User: The target is a gammaproteobacterial antitoxin Xre/MbcA/ParS-like toxin-binding domain-containing protein.

Target sequence: MISQPEKEESRVSVAGRKARAYRPSVDATREVVRKKLGDIPEEVFSSRKMFIDVSRKGIPGDWVKSVVEATGLREAFLGILNIDSGNLSRVYRRKALPKETSEEVLDAVRLLRQAADVWESYDLAMQWFKSPVPALGDERPLDLIDTFEGRRWISQVLNKIEYGEFS

Starting minibinder: MSDDEEKLKRLREQFQWYSKLFEKRLKEIREELKEYEESSDDDDDDDEDDEEELREILERAERVMRRNYNAYELILEFLQ

Here is the predicted structure of the unmutated complex.
Amino acid sequence: MISQPEKEESRVSVAGRKARAYRPSVDATREVVRKKLGDIPEEVFSSRKMFIDVSRKGIPGDWVKSVVEATGLREAFLGILNIDSGNLSRVYRRKALPKETSEEVLDAVRLLRQAADVWESYDLAMQWFKSPVPALGDERPLDLIDTFEGRRWISQVLNKIEYGEFS
Amino acid sequence: MSDDEEKLKRLREQFQWYSKLFEKRLKEIREELKEYEESSDDDDDDDEDDEEELREILERAERVMRRNYNAYELILEFLQ
Repeated sequence: MISQPEKEESRVSVAGRKARAYRPSVDATREVVRKKLGDIPEEVFSSRKMFIDVSRKGIPGDWVKSVVEATGLREAFLGILNIDSGNLSRVYRRKALPKETSEEVLDAVRLLRQAADVWESYDLAMQWFKSPVPALGDERPLDLIDTFEGRRWISQVLNKIEYGEFS
Repeated sequence: MSDDEEKLKRLREQFQWYSKLFEKRLKEIREELKEYEESSDDDDDDDEDDEEELREILERAERVMRRNYNAYELILEFLQ
């Protein structure tokens, strides 16, 4: 409780960080995506070695199910997984997905986390993903997320928004 | 109708979207600062927690302004 909704505390005490180190909008925005990591440590998205190790072990299919449910991006993940919709339940039952598929899913989630961080809201990030973006050749990010090069291009645009044009 | 007219329409929509978003974020920051000022009139105003809270609000304001400028620069690159 840094503050109400969570910042409305007794006025005899200091700001609402008493229960929490408050960056509530940023933490709340990431919580949807982070909350569905399950057994996969969050460090997978910031540690190259962890990303490699988790990919080689293979991510669980039920983790992918949680990601699809949390993001609401079923069609995008069919493309990322390169499968028809009738095969999605078979993916969800896998104990561990192949390395290449695991990398594709992890990279997509890393990108969604980057977008949610830039826009400070998953919902706003999704509105952006569903809109044609001039810097992406008027493509929607949602239509590019199924390829490695598309995800790199989206990430580059997000970096330019976050940090500016670096020469 | 033309491809150029369609591009201009999408560009206008992007400009409006970024402007609306940044106005909303600035309003949120003003409210956070007002709440900080109201709570910081307690007798422990030089508490490290109060200083940290103010710093975080100001850092968020800087990020919002930077992102706004960068988003507009991307729009301008498309016009060229």

Advisor: Every structure and outcome here is a computed view of the interface, not a laboratory measurement.

User: Do asparagine in place of Arg25 and isoleucine in place of Arg67 raise the binder's affinity?

Advisor: No, predicted affinity falls. Both arginines form salt bridges with target Glu120 and hydrogen-bond to the nearby backbone, and Arg67 also pairs with target Glu162. Losing these links may be the cost, but the variant cannot be placed reliably. The starting design remains the template.

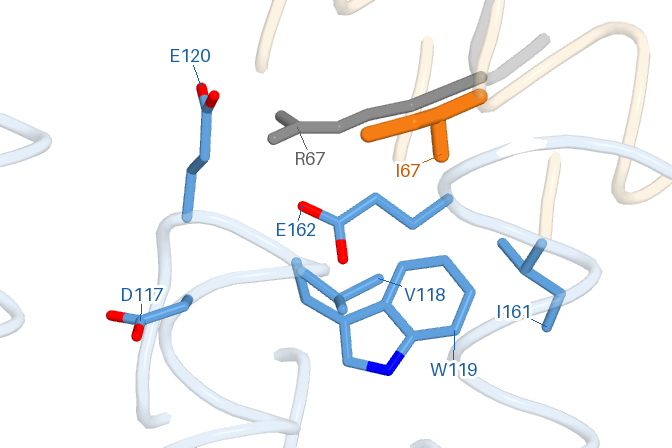
Isoleucine (orange) in place of binder Arg67 (gray), with target residues including Val118, Glu120 and Glu162 in blue. In every panel, a dashed line is a polar contact in that particular model; the description keeps to bonds found in a majority of the models.

User: What happens with alanine in place of Glu5 and isoleucine in place of Arg67?

Advisor: Predicted binding goes up, and this becomes the template. Position 5 makes no lasting contact either way, and Ile67 only grazes target Val118, Trp119, Ile161 and Glu162. The binder shifts: its Arg63 takes over from Arg66 in pairing with target Glu162 and hydrogen-bonds to the backbone of Asp117. Since both variants carry Ile67, the earlier loss probably comes from replacing Arg25.

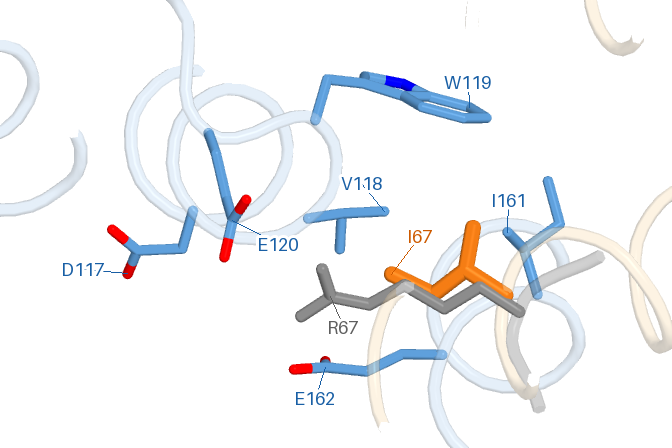
Isoleucine in place of binder Arg67, with target Val118, Trp119, Ile161 and Glu162.

User: With aspartate in place of Glu32 and methionine in place of Asp50, would binding suffer?

Advisor: No, it is predicted to improve, and both mutations stay. Unlike the longer glutamate, Asp32 forms a salt bridge with target Arg20, while position 50 gives up a faint contact with target Arg17. Binder Glu35 also pairs with Arg20, and Ile67 settles against target Ile161. Better charge pairing may help, though neither mutation is tested alone.

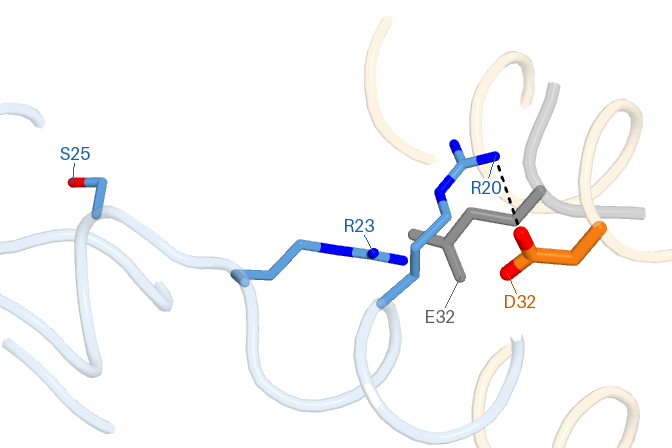
Aspartate in place of binder Glu32, with target Arg20, Arg23 and Ser25.

User: What do phenylalanine in place of Arg25 and arginine in place of Asn70 do to the interaction?

Advisor: They loosen it greatly in the prediction, so the template stands. Phenylalanine cannot reproduce Arg25's polar links to target Trp119 and Glu120, and arginine may be too long to copy Asn70's hydrogen bonds to the target backbone at Lys160 and Ile161. Without a dependable bound structure, both explanations are inferences.

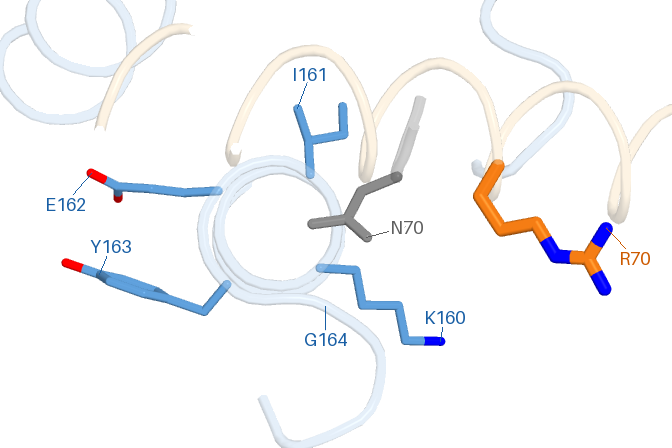
Arginine in place of binder Asn70, overlaid on the template's pose, with target Lys160, Ile161 and Gly164.

User: Is binding better or worse with glutamine in place of Glu28 and asparagine in place of Glu77?

Advisor: Far worse, as modelled, and neither is kept. Glu28 rests against target Arg23, while Glu77 sits near target Glu165, where removing a like charge might seem helpful. The variant finds no clear placement, and the old contacts do not explain so large a loss.

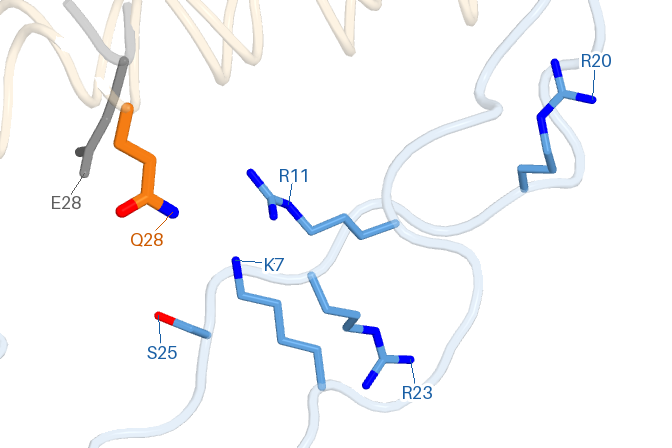
Glutamine in place of binder Glu28, with target Arg20, Arg23 and Ser25.

User: Do asparagine in place of Arg10 and tryptophan in place of Tyr36 increase affinity?

Advisor: Yes, computed affinity improves, and both join the template. Asn10 still lies against target Pro132 and replaces the salt bridge to Asp138 with a hydrogen bond. Position 36 loses a glancing contact with target Arg17, and binder Gln14 gains contact with target Val133. A shorter polar side chain may suit this target loop, though Trp36 could also contribute.

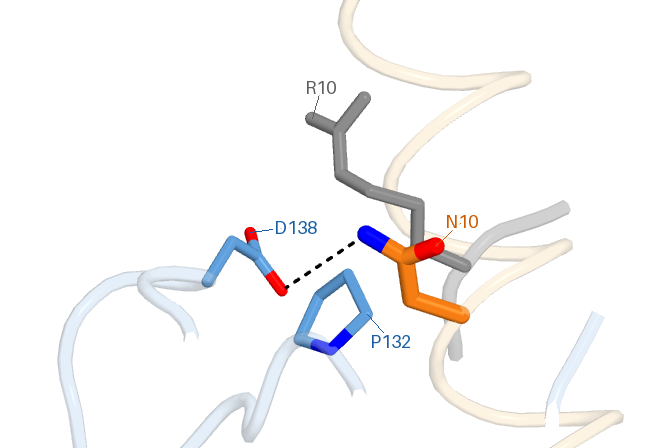
Asparagine in place of binder Arg10, with target Pro132 and Asp138.

User: What happens with phenylalanine in place of Trp17 and glutamine in place of Glu31?

Advisor: Binding is expected to go down, so both are dropped. Trp17 nestles against target Trp119, Leu124, Gln127 and Trp128 and hydrogen-bonds to Gln127. Phenylalanine, smaller and lacking the ring NH, keeps the hydrophobic partners but loses Gln127, and the binder shifts. Position 31 has no stable contact either way.

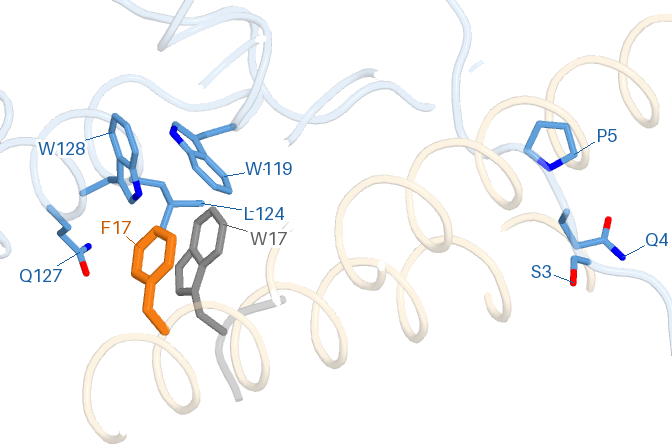
Phenylalanine in place of binder Trp17, with target Trp119, Leu124, Gln127 and Trp128.

User: Would binding suffer with methionine in place of Lys7 and tyrosine in place of Leu21?

Advisor: Yes, predicted binding suffers badly, and the template is unchanged. Position 7 only brushes target Asp138 in either form. Tyr21 keeps leucine's contact with target Trp119, adds a hydrogen bond to its backbone and reaches Leu124, but binder Trp17 loses its bond to target Gln127. The larger ring may disturb Trp17, one helical turn away.

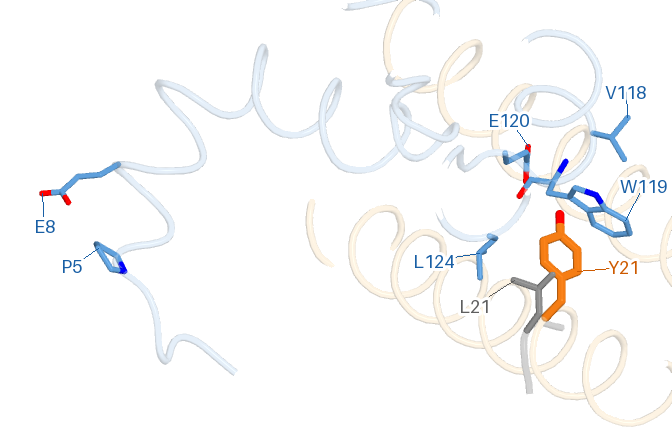
Tyrosine in place of binder Leu21, with target Trp119, Glu120 and Leu124.

User: Say what histidine in place of Arg60 and methionine in place of Phe78 do to the interaction.

Advisor: They tighten the modelled interaction and are carried forward. His60 trades a salt bridge with target Glu120 for a hydrogen bond and lies against both Glu120 and Tyr22, which binder Ile57 now also meets. Met78 covers target Pro134 and Ala135 as phenylalanine does. The closer fit around His60 is a plausible cause, but the two mutations cannot be separated.

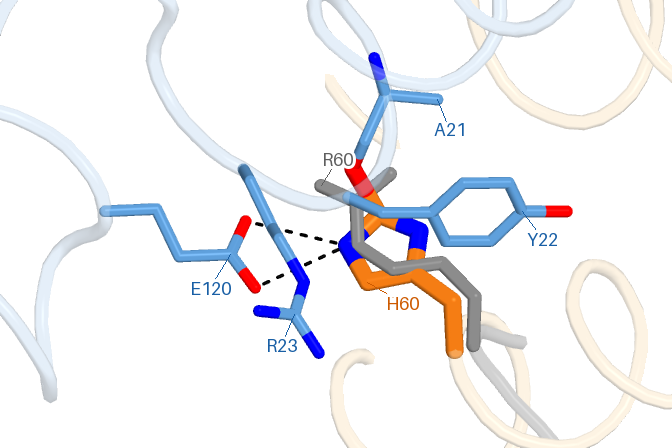
Histidine in place of binder Arg60, with target Tyr22 and Glu120.

User: Is a variant with phenylalanine in place of Trp17 and alanine in place of Leu21 better or worse than the template?

Advisor: Worse, by prediction, so it is set aside. Phe17 again lacks the hydrogen bond to target Gln127, and Ala21 touches target Leu124 instead of Trp119. The binder moves, and its Arg25 loses the bond to Trp119's backbone. The smaller side chains probably fill this hydrophobic patch less well.

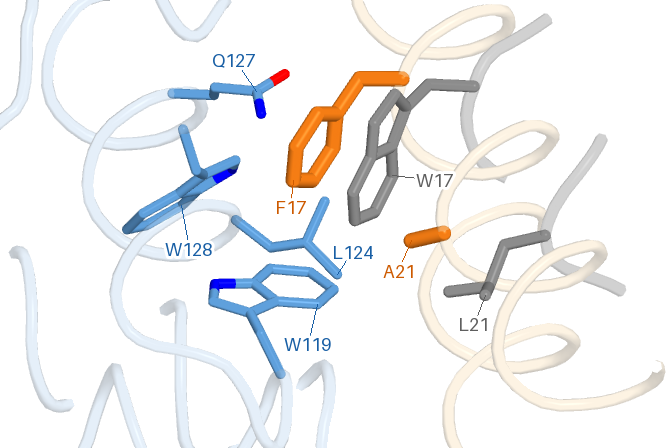
Phenylalanine and alanine in place of binder Trp17 and Leu21, with target Trp119, Leu124, Gln127 and Trp128.

User: Could histidine in place of Lys24 and glutamine in place of Glu31 boost binding?

Advisor: No, predicted binding stays level, and the template stands. Neither position engages the target consistently, before or after. Gln31 thus seems harmless, which points to Phe17 as the problem in their earlier pairing.

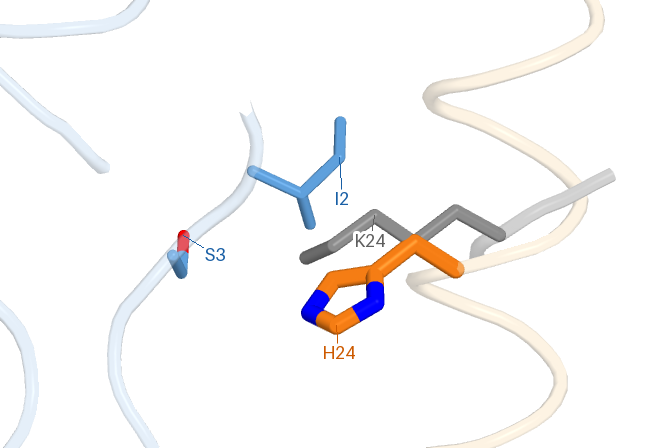
Histidine in place of binder Lys24, with target Ile2 and Ser3.

User: Do arginine in place of Leu21 and phenylalanine in place of Glu28 bring a gain in affinity?

Advisor: No, computed affinity drops sharply, and neither is kept. Arg21 contacts target Trp119 and Leu124 and pairs with Glu120, while Phe28 skims target Tyr22. However, the binder repositions, its Trp17 loses target Gln127, and its His60 no longer rests against Glu120. The new salt bridge apparently cannot offset these disruptions.

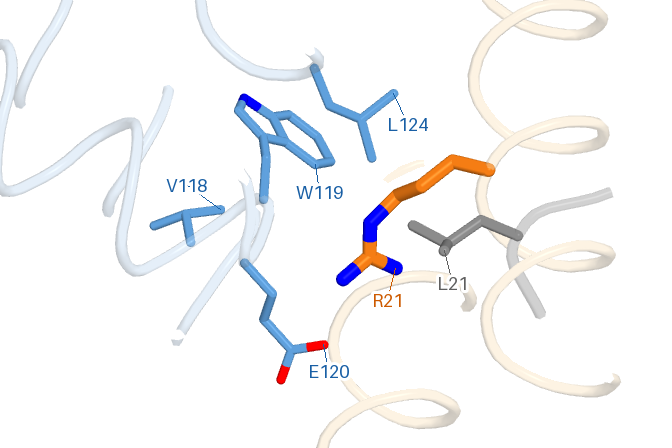
Arginine in place of binder Leu21, with target Trp119, Glu120 and Leu124.

User: What happens with alanine in place of Glu56 and valine in place of Ala71?

Advisor: Binding is expected to stay put, so the template does too. Position 56 loses a marginal contact with target Tyr22, while the larger Val71 meets target Ile161 more fully. The binder shifts and gains hydrogen bonds to the target backbone at Pro132 and Lys160, without evident benefit.

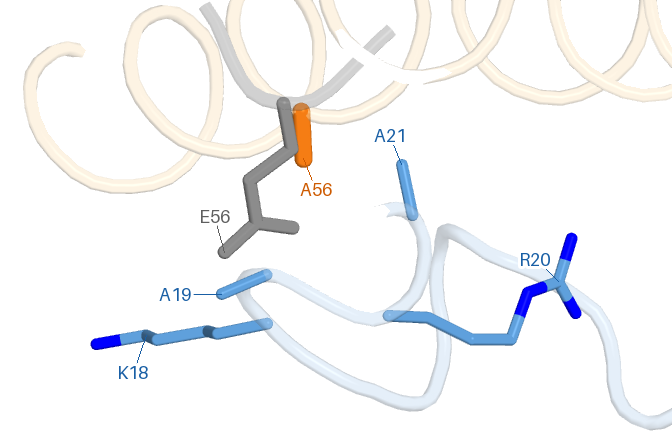
Alanine in place of binder Glu56, with target Lys18, Ala19, Arg20 and Ala21.

User: Would tyrosine in place of Arg63 and phenylalanine in place of Arg66 hurt binding?

Advisor: Yes, severely in the prediction, so both arginines stay. Arg63 bridges target Glu120 and Glu162 and bonds to Asp117's backbone, while Arg66 bonds to Glu162's backbone. Uncharged rings probably suit this acidic patch poorly, though the variant's placement is too uncertain to show their contacts.

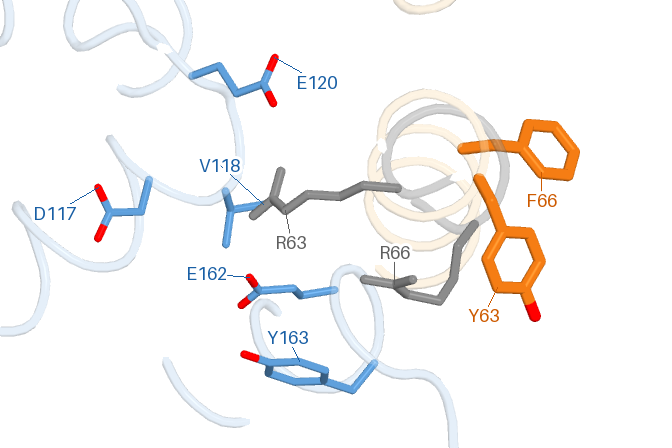
Tyrosine and phenylalanine in place of binder Arg63 and Arg66, overlaid on the template's pose, with target Asp117, Glu120 and Glu162.

User: What do aspartate in place of Glu35 and methionine in place of Glu53 do to the interaction?

Advisor: Nothing notable; the modelled interaction holds, and neither is adopted. Asp35 just reaches target Met1, and Met53 swaps a light touch on target Tyr22 for packing against Val14 and Ala15. These contacts seem to add little.

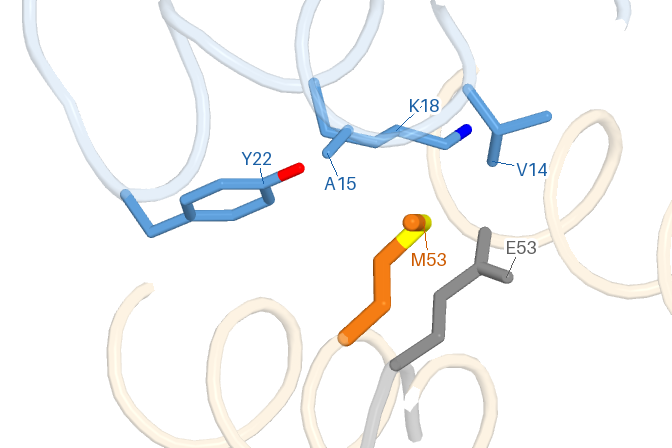
Methionine in place of binder Glu53, with target Val14, Ala15 and Tyr22.

User: Which design is best overall, and what does this target want?

Advisor: The design carrying Ala5, Asn10, Asp32, Trp36, Met50, His60, Ile67 and Met78 is predicted to bind far better than the start, with a confidently modelled interface.

Its sequence: MSDDAEKLKNLREQFQWYSKLFEKRLKEIREDLKEWEESSDDDDDDDEDMEEELREILEHAERVMRINYNAYELILEMLQ

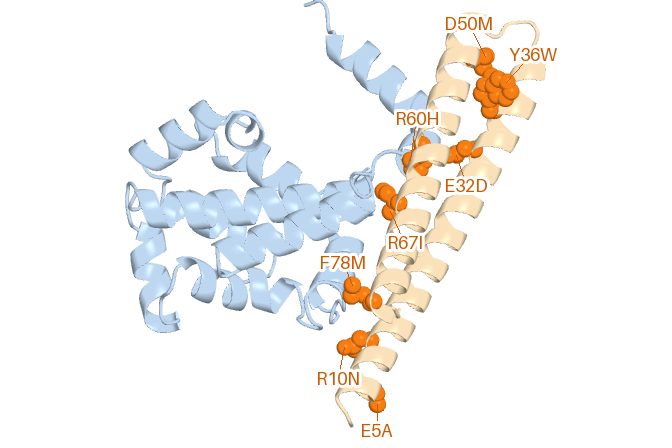
The final complex, with the target pale blue, the binder pale orange and the mutated side chains as orange spheres.

On the binder's first helix, the predictions favor Trp17, Tyr18 and Leu21 against the hydrophobic patch around target Trp119 and Trp128. Position 17 appears to need a large ring that can hydrogen-bond, and position 21 a medium aliphatic side chain. Around the target's acidic Glu120 and Glu162, they favor arginines at binder positions 25, 63 and 66, with histidine fitting at 60. Target Ile161 takes the binder's hydrophobic Ile67 and Leu74, plus a backbone hydrogen bond from the compact Asn70. The target loop from Pro132 to Asp138 accepts the binder's polar Asn10 and Gln14 and nonpolar Leu11 and Met78.

Mutations come in pairs here, so individual preferences are inferred. Still, the predictions argue against shrinking binder Trp17, putting tyrosine, alanine or arginine at 21, removing Arg25, making 63 and 66 aromatic, or neutralizing Glu28 and Glu77 together. They favor preserving the network around target Trp119 and Glu120 over adding contacts that disturb it.